Tuning a small binder against the flagellar assembly factor FliW

The target is FliW, a bacterial protein that takes part in building the flagellum; the sequence used here may be one domain of it. The binder is a single small protein of 86 residues made of helices and strands.

Target sequence, FliW: MLTVSTTRFGDILIEEDRVIHFPEGLLGFPDQKAFIIQQHKPGSFFYWLQSINLPYLAFVIINPFLGEKDYLKELPPSDQLYFNGIEDGHTLALALVTIKPESVPPLTMNLVGPVIINLENRIGRQVVLSTTRFSCRHPLVLAQ

Starting binder sequence: MKLKKIGEDITEEKFIELGEKYGAISVFDSDLSDEEEFELIKKIYEDPNVKEIFILLIFTDDDGKRKVIAFYIDENGEEIKALYEI

Predicted complex (target, then binder):
């Protein structure tokens, strides 16, 4: 069992095999190499990608297929390779969500720089896709 | 609200130092009202170089001045950590 300190949820107990390792860090944080995924709220589509070492450091993430169902299909073949194993549950893909002051949604998600996680070994990486079809600021419209 | 950028492109090491030293928390968990949070975000986005904000932290320094740290992506896709004073 591992205790993870968070500013949002306090101290939480997790199994050590829930840790996701990022050998390259995340974009902007090369020295932050260990994270967990924590649900934002019960029933929410949003999750926190929470640093194990820094209680105040967490990114908001979402399943990119909720906002763009044809996401993988519309990527060039070279980009699609990063997503191998997604349909059989061996790969998890996540998009970072941005903080916006807009009068209302849309929230945006980064479809050019997804986080790709190998669920068999719990190694994650943020990749940069070559696509010009999608945006770093892809609008996210959720039915309400 | 008055907002002044006082440091741009600070290092990850500096970001961590400030967060730990002053006990930074998310702006959304702070004592800012909803209106103050909205105004803060709007003022940060008034700089056209700020394209996507991913993290906003707030703390009070040793002089009692309130500071905000932002992590954002700029217009060139570069990862920027910036420091502001309220």
């Amino acid at each position: 069992m591992l205790t993870v300190s968070t500013t949002r949820f306090g101290d939480i107990l997790i199994e050590e095999d829930r840790v996701i390792h990022f050998p390259e860090g995340l974009l902007g944080f090369p020295d932050q190499k260990a994270f967990i995924i924590q649900q934002h709220k019960p029933g929410s589509f949003f999750y926190w990608l929470q640093s194990i070492n820094l209680p105040y450091l967490a990114f908001v993430i979402i399943n990119p297929f909720l906002g763009e169902k044809d996401y993988l299909k519309e990527l060039p073949p070279s980009d699609q390779l990063y997503f191998n194993g997604i349909e059989d549950g061996h790969t998890l893909a996540l998009a970072l969500v941005t903080i916006k002051p807009e009068s209302v949604p849309p929230l945006t998600m980064n479809l050019v720089g997804p986080v790709i996680i190998n669920l068999e070994n719990r190694i994650g990486r943020q990749v940069v896709l070559s696509t010009t079809r999608f945006s770093c600021r892809h609008p996210l419209v959720l039915a309400q | 609200m008055k907002l002044k950028k006082i440091g741009e492109d600070i290092t990850e090491e500096k970001f961590i130092e400030l967060g730990e030293k002053y006990g930074a928390i998310s702006v959304f968990d702070s004592d800012l009202s909803d209106e103050e949070e909205f105004e803060l975000i709007k003022k940060i986005y008034e700089d056209p170089n700020v394209k996507e904000i991913f993290i906003l932290l707030i703390f009070t320094d040793d002089d009692g001045k309130r500071k905000v740290i932002a992590f954002y992506i700029d217009e060139n896709g570069e990862e920027i950590k910036a420091l502001y004073e309220i």

Every structure and every outcome described below is computed, not measured in a laboratory, so whether any of these designs really binds is unknown.

In its modelled pose, the starting binder lies across a patch of FliW made of strands and the loops beside them. The first helix of the binder reaches target residues Phe29, Asp31, Leu54, Tyr56 and Leu57. Its second helix sits over the target's Ile99, Lys100 and Pro101. The binder's second strand runs past the target's Phe59, Leu96, Thr98, Ile99, Cys136 and Arg137, while its third and fourth strands meet the target's loop around Leu27, Gly28 and Phe29. The patch is therefore mixed: greasy and aromatic in places, with charged and polar residues around them. Each trial below changes the working design, meaning the best one so far, and is compared with it. Before reading on at each trial, it is worth guessing how the changes will fare.

Trial 1 changes Phe38 to Ala and Glu79 to Pro. Predicted binding is greatly improved, and this becomes the working design. Phe38, on the second helix, rests against the target's Pro101, and Ala38 has no lasting contact with the target. Glu79, on the fourth strand, lies against the target's Leu27 and Gly28 and hydrogen-bonds to the backbone of Gly28; Pro79 keeps the packing but not the hydrogen bond. On paper the interface has lost contacts, so the contacts do not explain the gain, and the pair cannot be split.

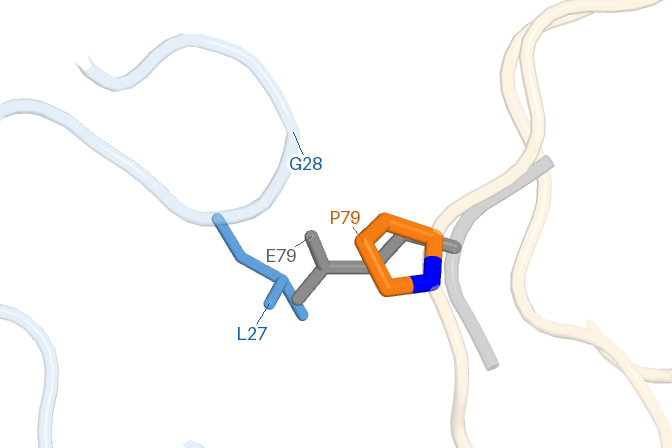
Close-up of Glu79 to Pro on the binder, with the old side chain in gray, the new one in orange and target residues Leu27 and Gly28 in blue. Throughout, dashed lines are the polar contacts of just the one model drawn; the description keeps to bonds found in a majority of the models.

Trial 2 changes Glu12 to Leu and Glu52 to Ala. Predicted binding is far weaker, and the working design stays. Glu12, on the first helix, packs against the target's Phe29 and Asp31 and hydrogen-bonds to Gln32 and to the backbone of Asp31, despite sitting close to the like charge of Asp31. Glu52, on the second strand, packs against Thr98, Cys136 and Arg137 and hydrogen-bonds to Asn110. With both changed, the model no longer settles on a placement for the binder, so no new contacts can be read. A likely reason is that neither Leu nor Ala has a side chain able to make those hydrogen bonds.

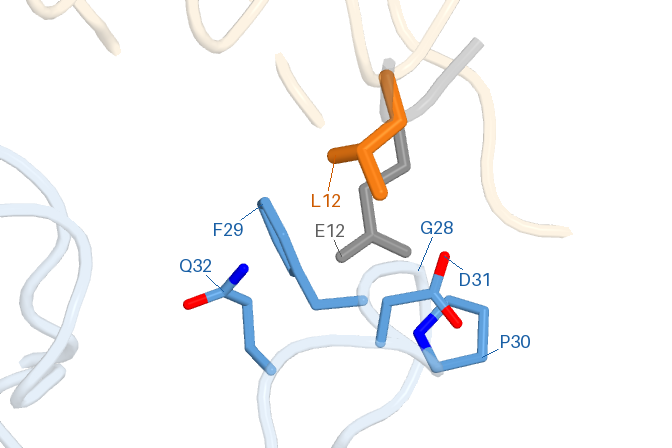
Close-up of Glu12 to Leu on the binder, with target residues Gly28, Phe29, Pro30, Asp31 and Gln32.

Trial 3 changes Glu12 to Ile, Gly19 to Pro and Leu57 to Gln. The result ranks far worse, and the working design is kept. Glu12 has the contacts just described. Gly19, on the first helix, only grazes the target's Tyr56, and Leu57, on the second strand, packs against that same tyrosine. The modelled complex again loses any dependable arrangement. Proline often disturbs a helix, which may contribute, but three changes came together and none can be singled out.

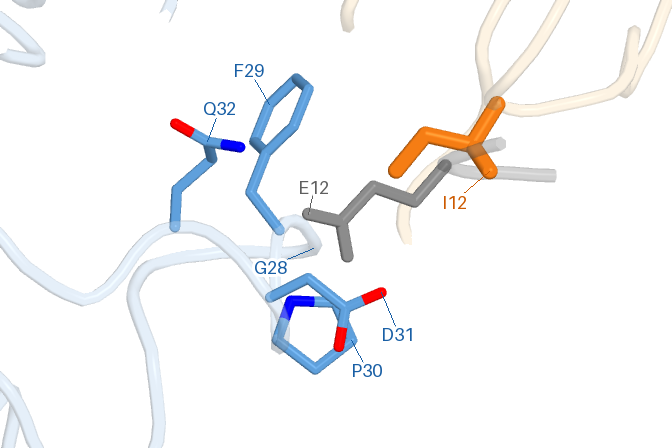
Close-up of Glu12 to Ile on the binder, with target residues Gly28, Phe29, Pro30, Asp31 and Gln32.

Trial 4 changes Phe15 to Arg, Lys51 to Ile, Glu52 to Lys and Leu56 to Val. By the score this is vastly inferior, and the working design does not move. Phe15, on the first helix, sits against the target's Phe29, Tyr56 and Leu57. On the second strand, Lys51 hydrogen-bonds through its own backbone to Arg137, Glu52 has the contacts given above, and Leu56 packs against Ile99. None of the replacements can be placed with confidence. One plausible factor is Arg15, which would bring a charge to a largely nonpolar spot.

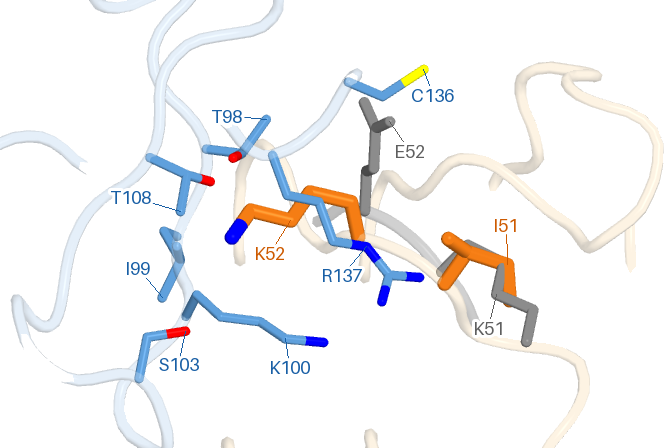
Close-up of Glu52 to Lys and Lys51 to Ile, with the variant laid onto the earlier design's pose and target residues Thr98, Ile99, Lys100, Ser103, Thr108, Cys136 and Arg137 drawn.

Trial 5 changes Glu20 to Ile and Pro79 to Asp. Predicted binding is reduced by a large margin, so the working design stands. Glu20, on the first helix, packs against the target's Tyr56, whereas Ile20 makes only faint contact with Leu54 and Tyr56. Asp79 still packs against Leu27 and Gly28 and adds a hydrogen bond to the backbone of Gly28. Elsewhere, Glu52 loses its hydrogen bond to Asn110. These shifts look modest beside the size of the drop, which they do not fully explain.

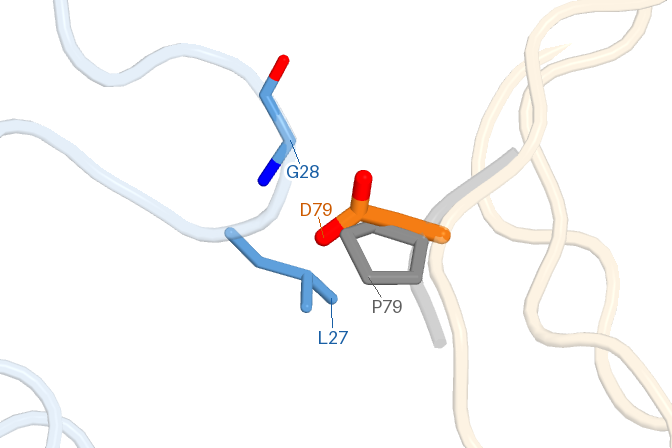
Close-up of Pro79 to Asp on the binder, with target residues Leu27 and Gly28.

Trial 6 changes Tyr45 to Glu, Asn49 to Asp, Lys51 to Gly and Ile55 to Lys. It ranks far worse, and the working design carries on. Tyr45, on the second helix, packs against the target's Lys100 and Pro101 and hydrogen-bonds to the backbone of Ile99. Asn49, in a loop, has no lasting contact. Lys51 makes its backbone hydrogen bond to Arg137, and Ile55, on the second strand, packs against Phe59. The variant's pose is too uncertain to interpret. Putting the charge of Lys55 beside the nonpolar ring of Phe59 may be part of the trouble.

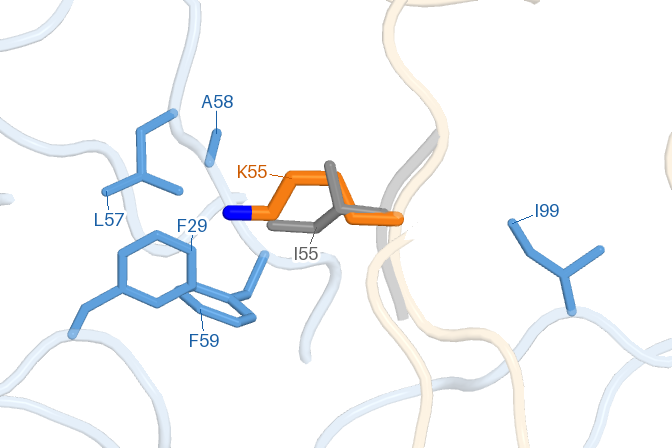
Close-up of Ile55 to Lys, with the variant laid onto the earlier design's pose and target residues Phe29, Leu57, Ala58, Phe59 and Ile99 drawn.

Trial 7 changes Glu52 to Val, Leu56 to Ala and Pro79 to Leu. Predicted binding is much weaker, leaving the working design in place. Before the change, Glu52 reaches Thr98, Asn110, Cys136 and Arg137 on the target, Leu56 packs against Ile99, and Pro79 lies on Leu27 and Gly28. Afterwards the model gives no trustworthy position for any of them. Val52 cannot hydrogen-bond to Asn110 through its side chain, which may matter here, though the other two changes could matter as well.

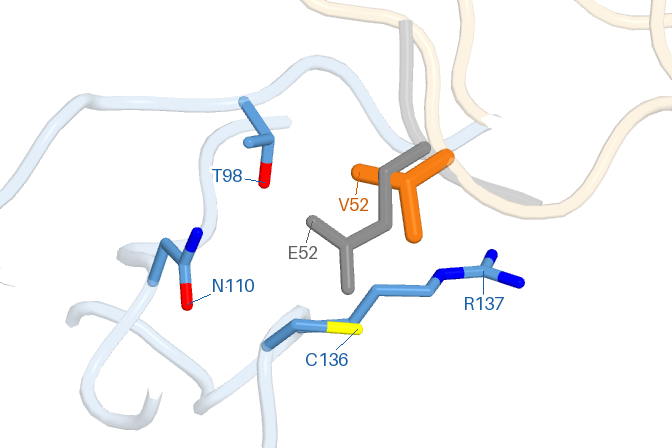
Close-up of Glu52 to Val on the binder, with target residues Thr98, Asn110, Cys136 and Arg137.

Trial 8 changes Glu20 to Asp, Lys51 to Glu and Pro79 to Asp. Predicted binding is essentially unchanged, and the working design is retained. Asp20 keeps the packing on the target's Tyr56 and adds a hydrogen bond to it. Glu51 forms a salt bridge with Arg137 in place of the backbone hydrogen bond made at Lys51. Asp79 hydrogen-bonds to the backbone of Gly28 but no longer packs against Leu27, which Phe54 now touches instead. Glu52 loses its hydrogen bond to Asn110. The gains and losses may roughly cancel.

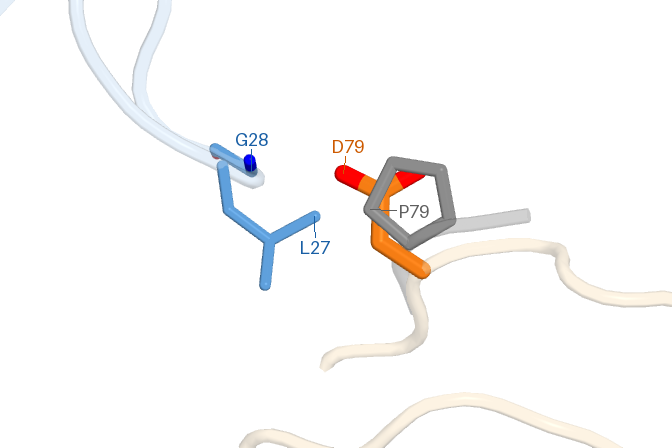
Close-up of Pro79 to Asp on the binder, with target residues Leu27 and Gly28.

Trial 9 changes Ile16 to Val, Glu20 to Asp and Lys51 to Glu. Predicted binding is improved, and this becomes the working design. Val16, on the first helix, keeps what Ile16 had: packing on the target's Leu54 and a backbone hydrogen bond to Tyr56. Asp20 again packs against Tyr56 and hydrogen-bonds to it. Glu51 now has both the backbone hydrogen bond to Arg137 and a salt bridge with it. The opposite charges of Glu51 and Arg137 offer a reasonable explanation, although the three changes are not separated.

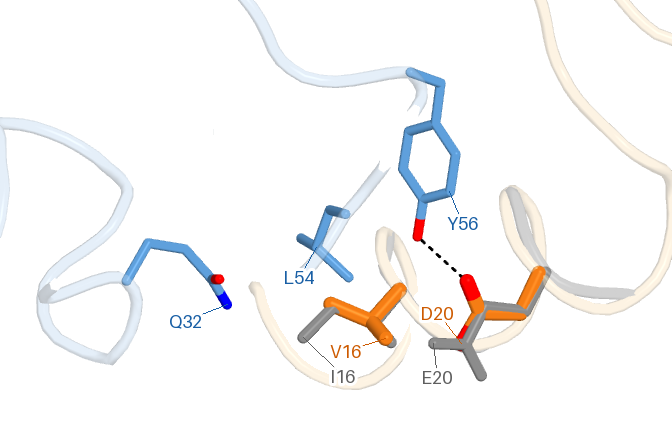
Close-up of Ile16 to Val and Glu20 to Asp on the binder, with target residues Gln32, Leu54 and Tyr56.

Trial 10 changes Asp20 to Glu and Phe28 to Ile. The variant ranks worse, and the working design remains. Glu20 still packs against the target's Tyr56 but loses the hydrogen bond that Asp20 makes. Phe28, in a loop, packs against the target's Ile99, while Ile28 turns up against Trp48 instead. Leu56 also loses its contact with Ile99, though Tyr45 gains one with Lys100. The swap of an aromatic ring for a smaller side chain at position 28 may loosen the hold on Ile99.

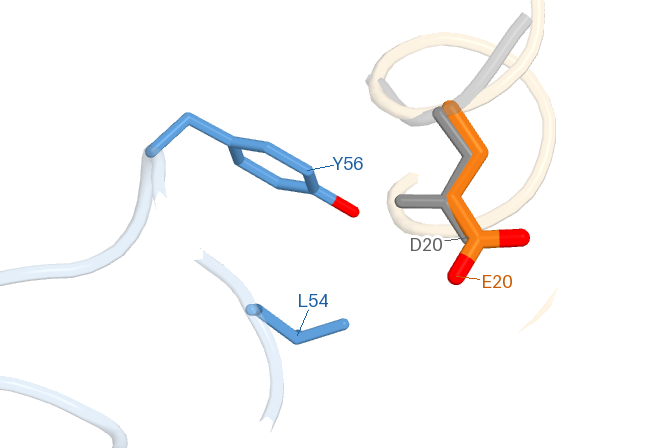
Close-up of Asp20 to Glu on the binder, with target residues Leu54 and Tyr56.

Trial 11 changes Gly19 to Asn and Leu57 to Val. Predicted binding falls sharply, and the working design stays as it is. Both positions face the target's Tyr56, Gly19 only lightly and Leu57 with real packing. The variant has no reliable pose, so its contacts cannot be compared. Glycine has no side chain and Asn does, so crowding near Tyr56 is one possibility, but Val57 may be equally responsible.

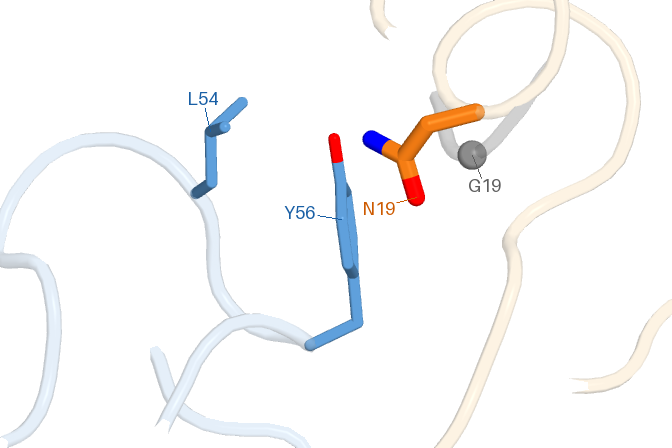
Close-up of Gly19 to Asn on the binder, with target residues Leu54 and Tyr56.

Trial 12 changes Glu8 to Lys, Ala38 to Met, Phe54 to Gln and Ile55 to Leu. The variant is superior by the score and becomes the working design. Position 8, on the first strand, has no lasting contact before or after. Met38 packs against the target's Ile99, which Ala38 did not reach. Gln54, on the second strand, keeps Phe59 and Leu96 but gives up Thr98, and Leu55 touches several residues around Phe59 only lightly. Asp29 and Lys42 gain packing on Arg8 and Pro101, while Tyr45 and Ile53 lose hydrogen bonds involving Ile99. The longer nonpolar side chain of Met38 may help, but the mixed contacts do not settle which change matters.

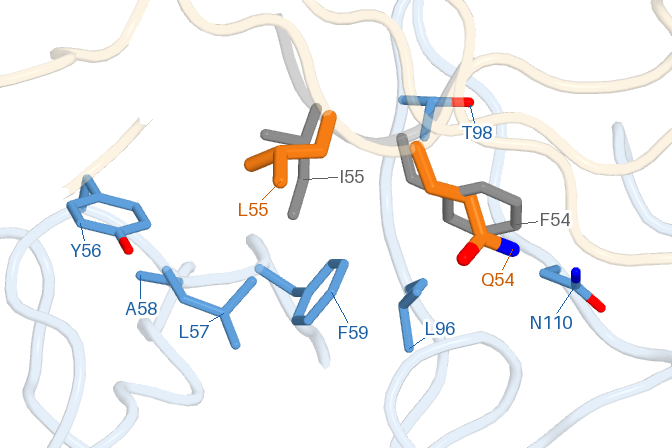
Close-up of Phe54 to Gln and Ile55 to Leu on the binder, with target residues Tyr56, Leu57, Ala58, Phe59, Leu96, Thr98 and Asn110.

Trial 13 changes Glu12 to Asp and Asp29 to Ser. Predicted binding is far weaker, and the working design is unchanged. Asp12 loses the packing and hydrogen bonds of Glu12 and merely brushes the target's Gly28 and Pro30. Asp29, in a loop, forms a salt bridge with Arg8; Ser29 has only a hydrogen bond to it. Phe15, Asp20 and Gln54 each lose a contact too. Asp carries the same charge as Glu on a shorter side chain, so reach is a likely issue at position 12.

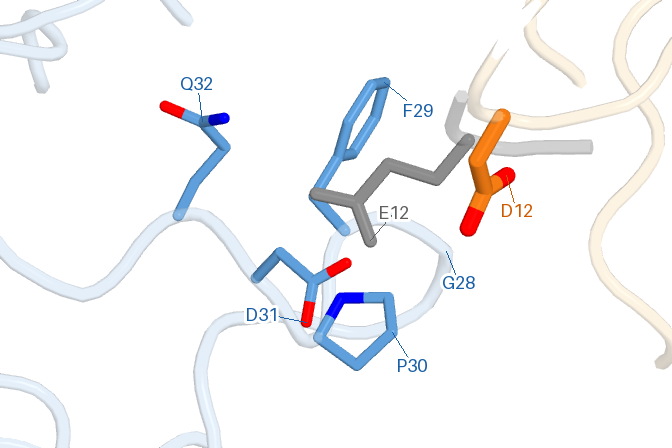
Close-up of Glu12 to Asp on the binder, with target residues Gly28, Phe29, Pro30, Asp31 and Gln32.

Trial 14 changes Glu12 to Ile, Glu52 to Lys and Leu57 to Pro. It is inferior by a wide margin, and the working design holds. Glu12 brings its hydrogen bonds to Asp31 and Gln32, Glu52 its hydrogen bond to Asn110 and packing near Arg137, and Leu57 its packing on Tyr56. None of this can be traced in the variant, whose pose is unsettled. Lys52 would place a positive charge near that of Arg137, which may count against it.

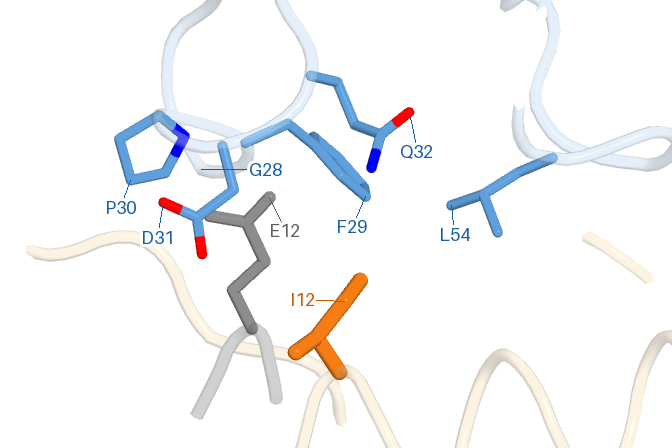
Close-up of Glu12 to Ile on the binder, with target residues Gly28, Phe29, Pro30, Asp31, Gln32 and Leu54.

Trial 15 changes Tyr45 to Phe, Glu51 to Lys and Gln54 to Glu. Predicted binding is reduced, and the working design is kept. Phe45 packs against the target's Ile99 and Pro101 but leaves Lys100. Lys51 gives up both links to Arg137 and skims Ile99, Lys100 and Pro101. Glu54 exchanges Phe59 and Leu96 for Thr98 and a hydrogen bond to Asn110. Met38 also loses its contact with Ile99. Losing the salt bridge at position 51, where Lys has the same sign of charge as Arg137, is a plausible cause.

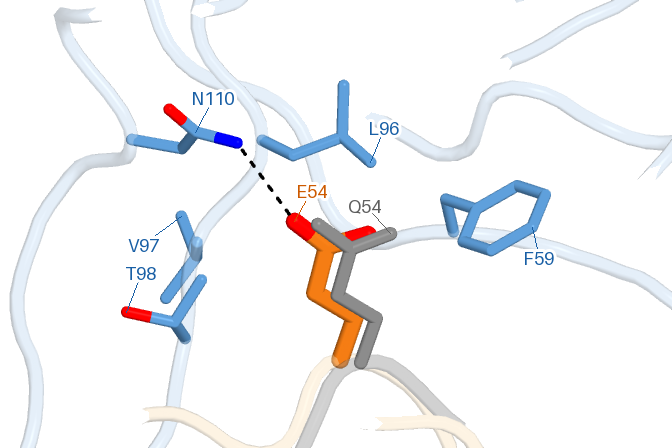
Close-up of Gln54 to Glu on the binder, with target residues Phe59, Leu96, Val97, Thr98 and Asn110.

Trial 16 changes Glu12 to Asp and Pro79 to Val. The variant ranks far worse, so the working design persists. Asp12 stays close to the like charge of the target's Asp31 but has neither the packing nor the hydrogen bonds of Glu12. Val79 still packs against Leu27 and Gly28, as Pro79 does. Phe15 trades Leu57 for Leu54, and Asp20 and Asp29 lose packing on Tyr56 and Arg8. The shorter reach of Asp12 again looks a likely contributor.

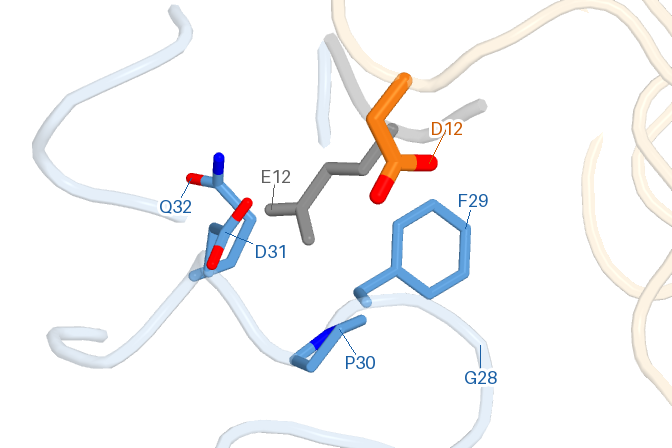
Close-up of Glu12 to Asp on the binder, with target residues Gly28, Phe29, Pro30, Asp31 and Gln32.

Trial 17 changes Phe15 to Met, Glu51 to Gln and Leu57 to Ile. Predicted binding is much reduced, and the working design stays. Met15 keeps the target's Phe29 but loses Tyr56 and Leu57. Gln51 has a backbone hydrogen bond to Lys100 instead of its ties to Arg137. Ile57 still packs against Tyr56, yet Val16 and Asp20 lose their hydrogen bonds to that residue. Gln is uncharged and cannot form the salt bridge, which may explain part of the fall.

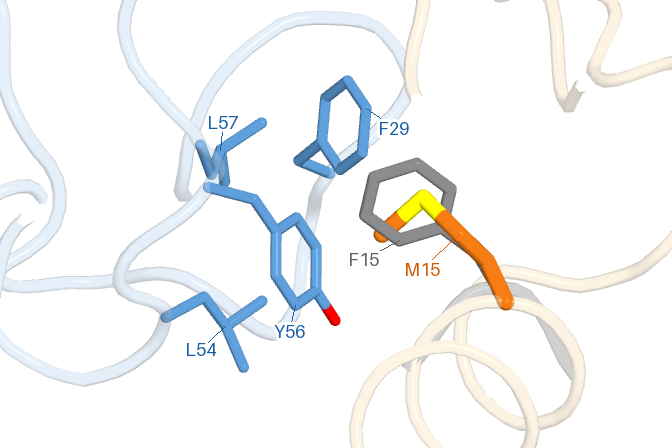
Close-up of Phe15 to Met on the binder, with target residues Phe29, Leu54, Tyr56 and Leu57.

Trial 18 changes Glu12 to Ser, Gly19 to Ile, Tyr45 to Glu and Glu52 to Leu. The outcome is a large loss in predicted binding, and the working design is not replaced. The contacts at stake are those of Glu12 with Phe29, Asp31 and Gln32, of Tyr45 with Lys100 and Pro101, and of Glu52 with Asn110, Cys136 and Arg137; Gly19 only grazes Tyr56. The model finds no firm pose for the variant. Ser12 and Leu52 both remove a negative charge, which may hurt, but the four changes cannot be told apart.

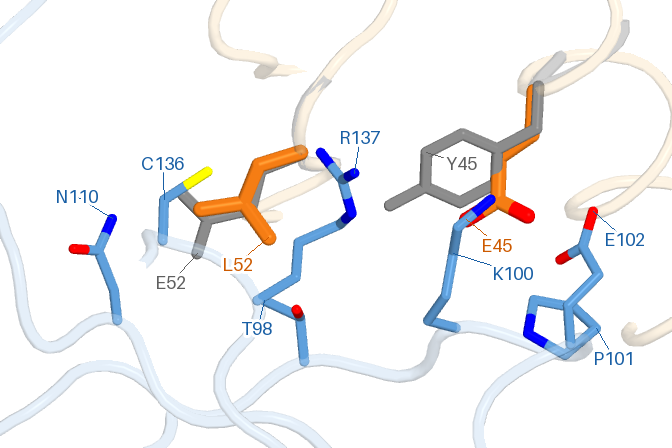
Close-up of Glu52 to Leu and Tyr45 to Glu, with the variant laid onto the earlier design's pose and target residues Thr98, Lys100, Pro101, Glu102, Asn110, Cys136 and Arg137 drawn.

The best design overall is the one from trial 12, and its predicted binding is far stronger than that of the starting binder.

Final binder sequence: MKLKKIGKDITEEKFVELGDKYGAISVFDSDLSDEEEMELIKKIYEDPNVEEIQLLLIFTDDDGKRKVIAFYIDENGEPIKALYEI

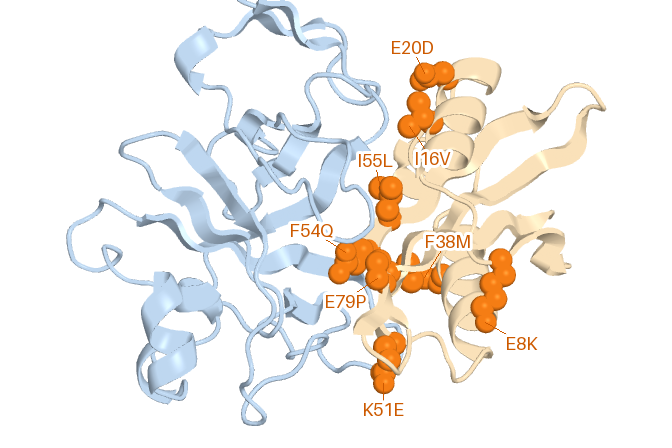
The whole final complex, with the target in pale blue, the binder in pale orange and the side chains that differ from the start shown as orange spheres.

What does this target want from a binder? The predictions favor a long, negatively charged side chain at position 12, able to hydrogen-bond around Asp31 and Gln32. Leu, Ile, Ser and even Asp there all appear in variants that rank far worse, though always alongside other changes. Glu is likewise favored at position 52, near Asn110 and Arg137; Ala, Val, Leu and Lys all accompany large losses. At position 51, Glu suits the positive charge of Arg137, and variants that replace it with Lys or Gln rank lower.

Around the target's Tyr56, the predictions favor Phe at position 15, Asp at 20 and Leu at 57, with Gly kept at 19. Over Ile99 and Pro101, they favor Met at position 38, Tyr at 45 and, with less evidence, Phe at 28. Position 54 tolerates Gln in the best design, while Glu there comes with a poorer rank. Pro at position 79 belongs to the best design, but Asp in its place once left the ranking level, so that preference is less firm. Phe71 and Lys81 also touch the target's loop near Gly28 and Phe29, but they were never changed, so their importance is untested.

The predictions advise against shortening or neutralizing the glutamates at 12 and 52, adding positive charge near Arg137, and placing charge against the nonpolar residues around Phe59 and Leu57. Most changes were made in groups, so these are preferences to test one at a time, not settled rules. Counting contacts is not enough either: the first trial lost contacts and still ranked far better.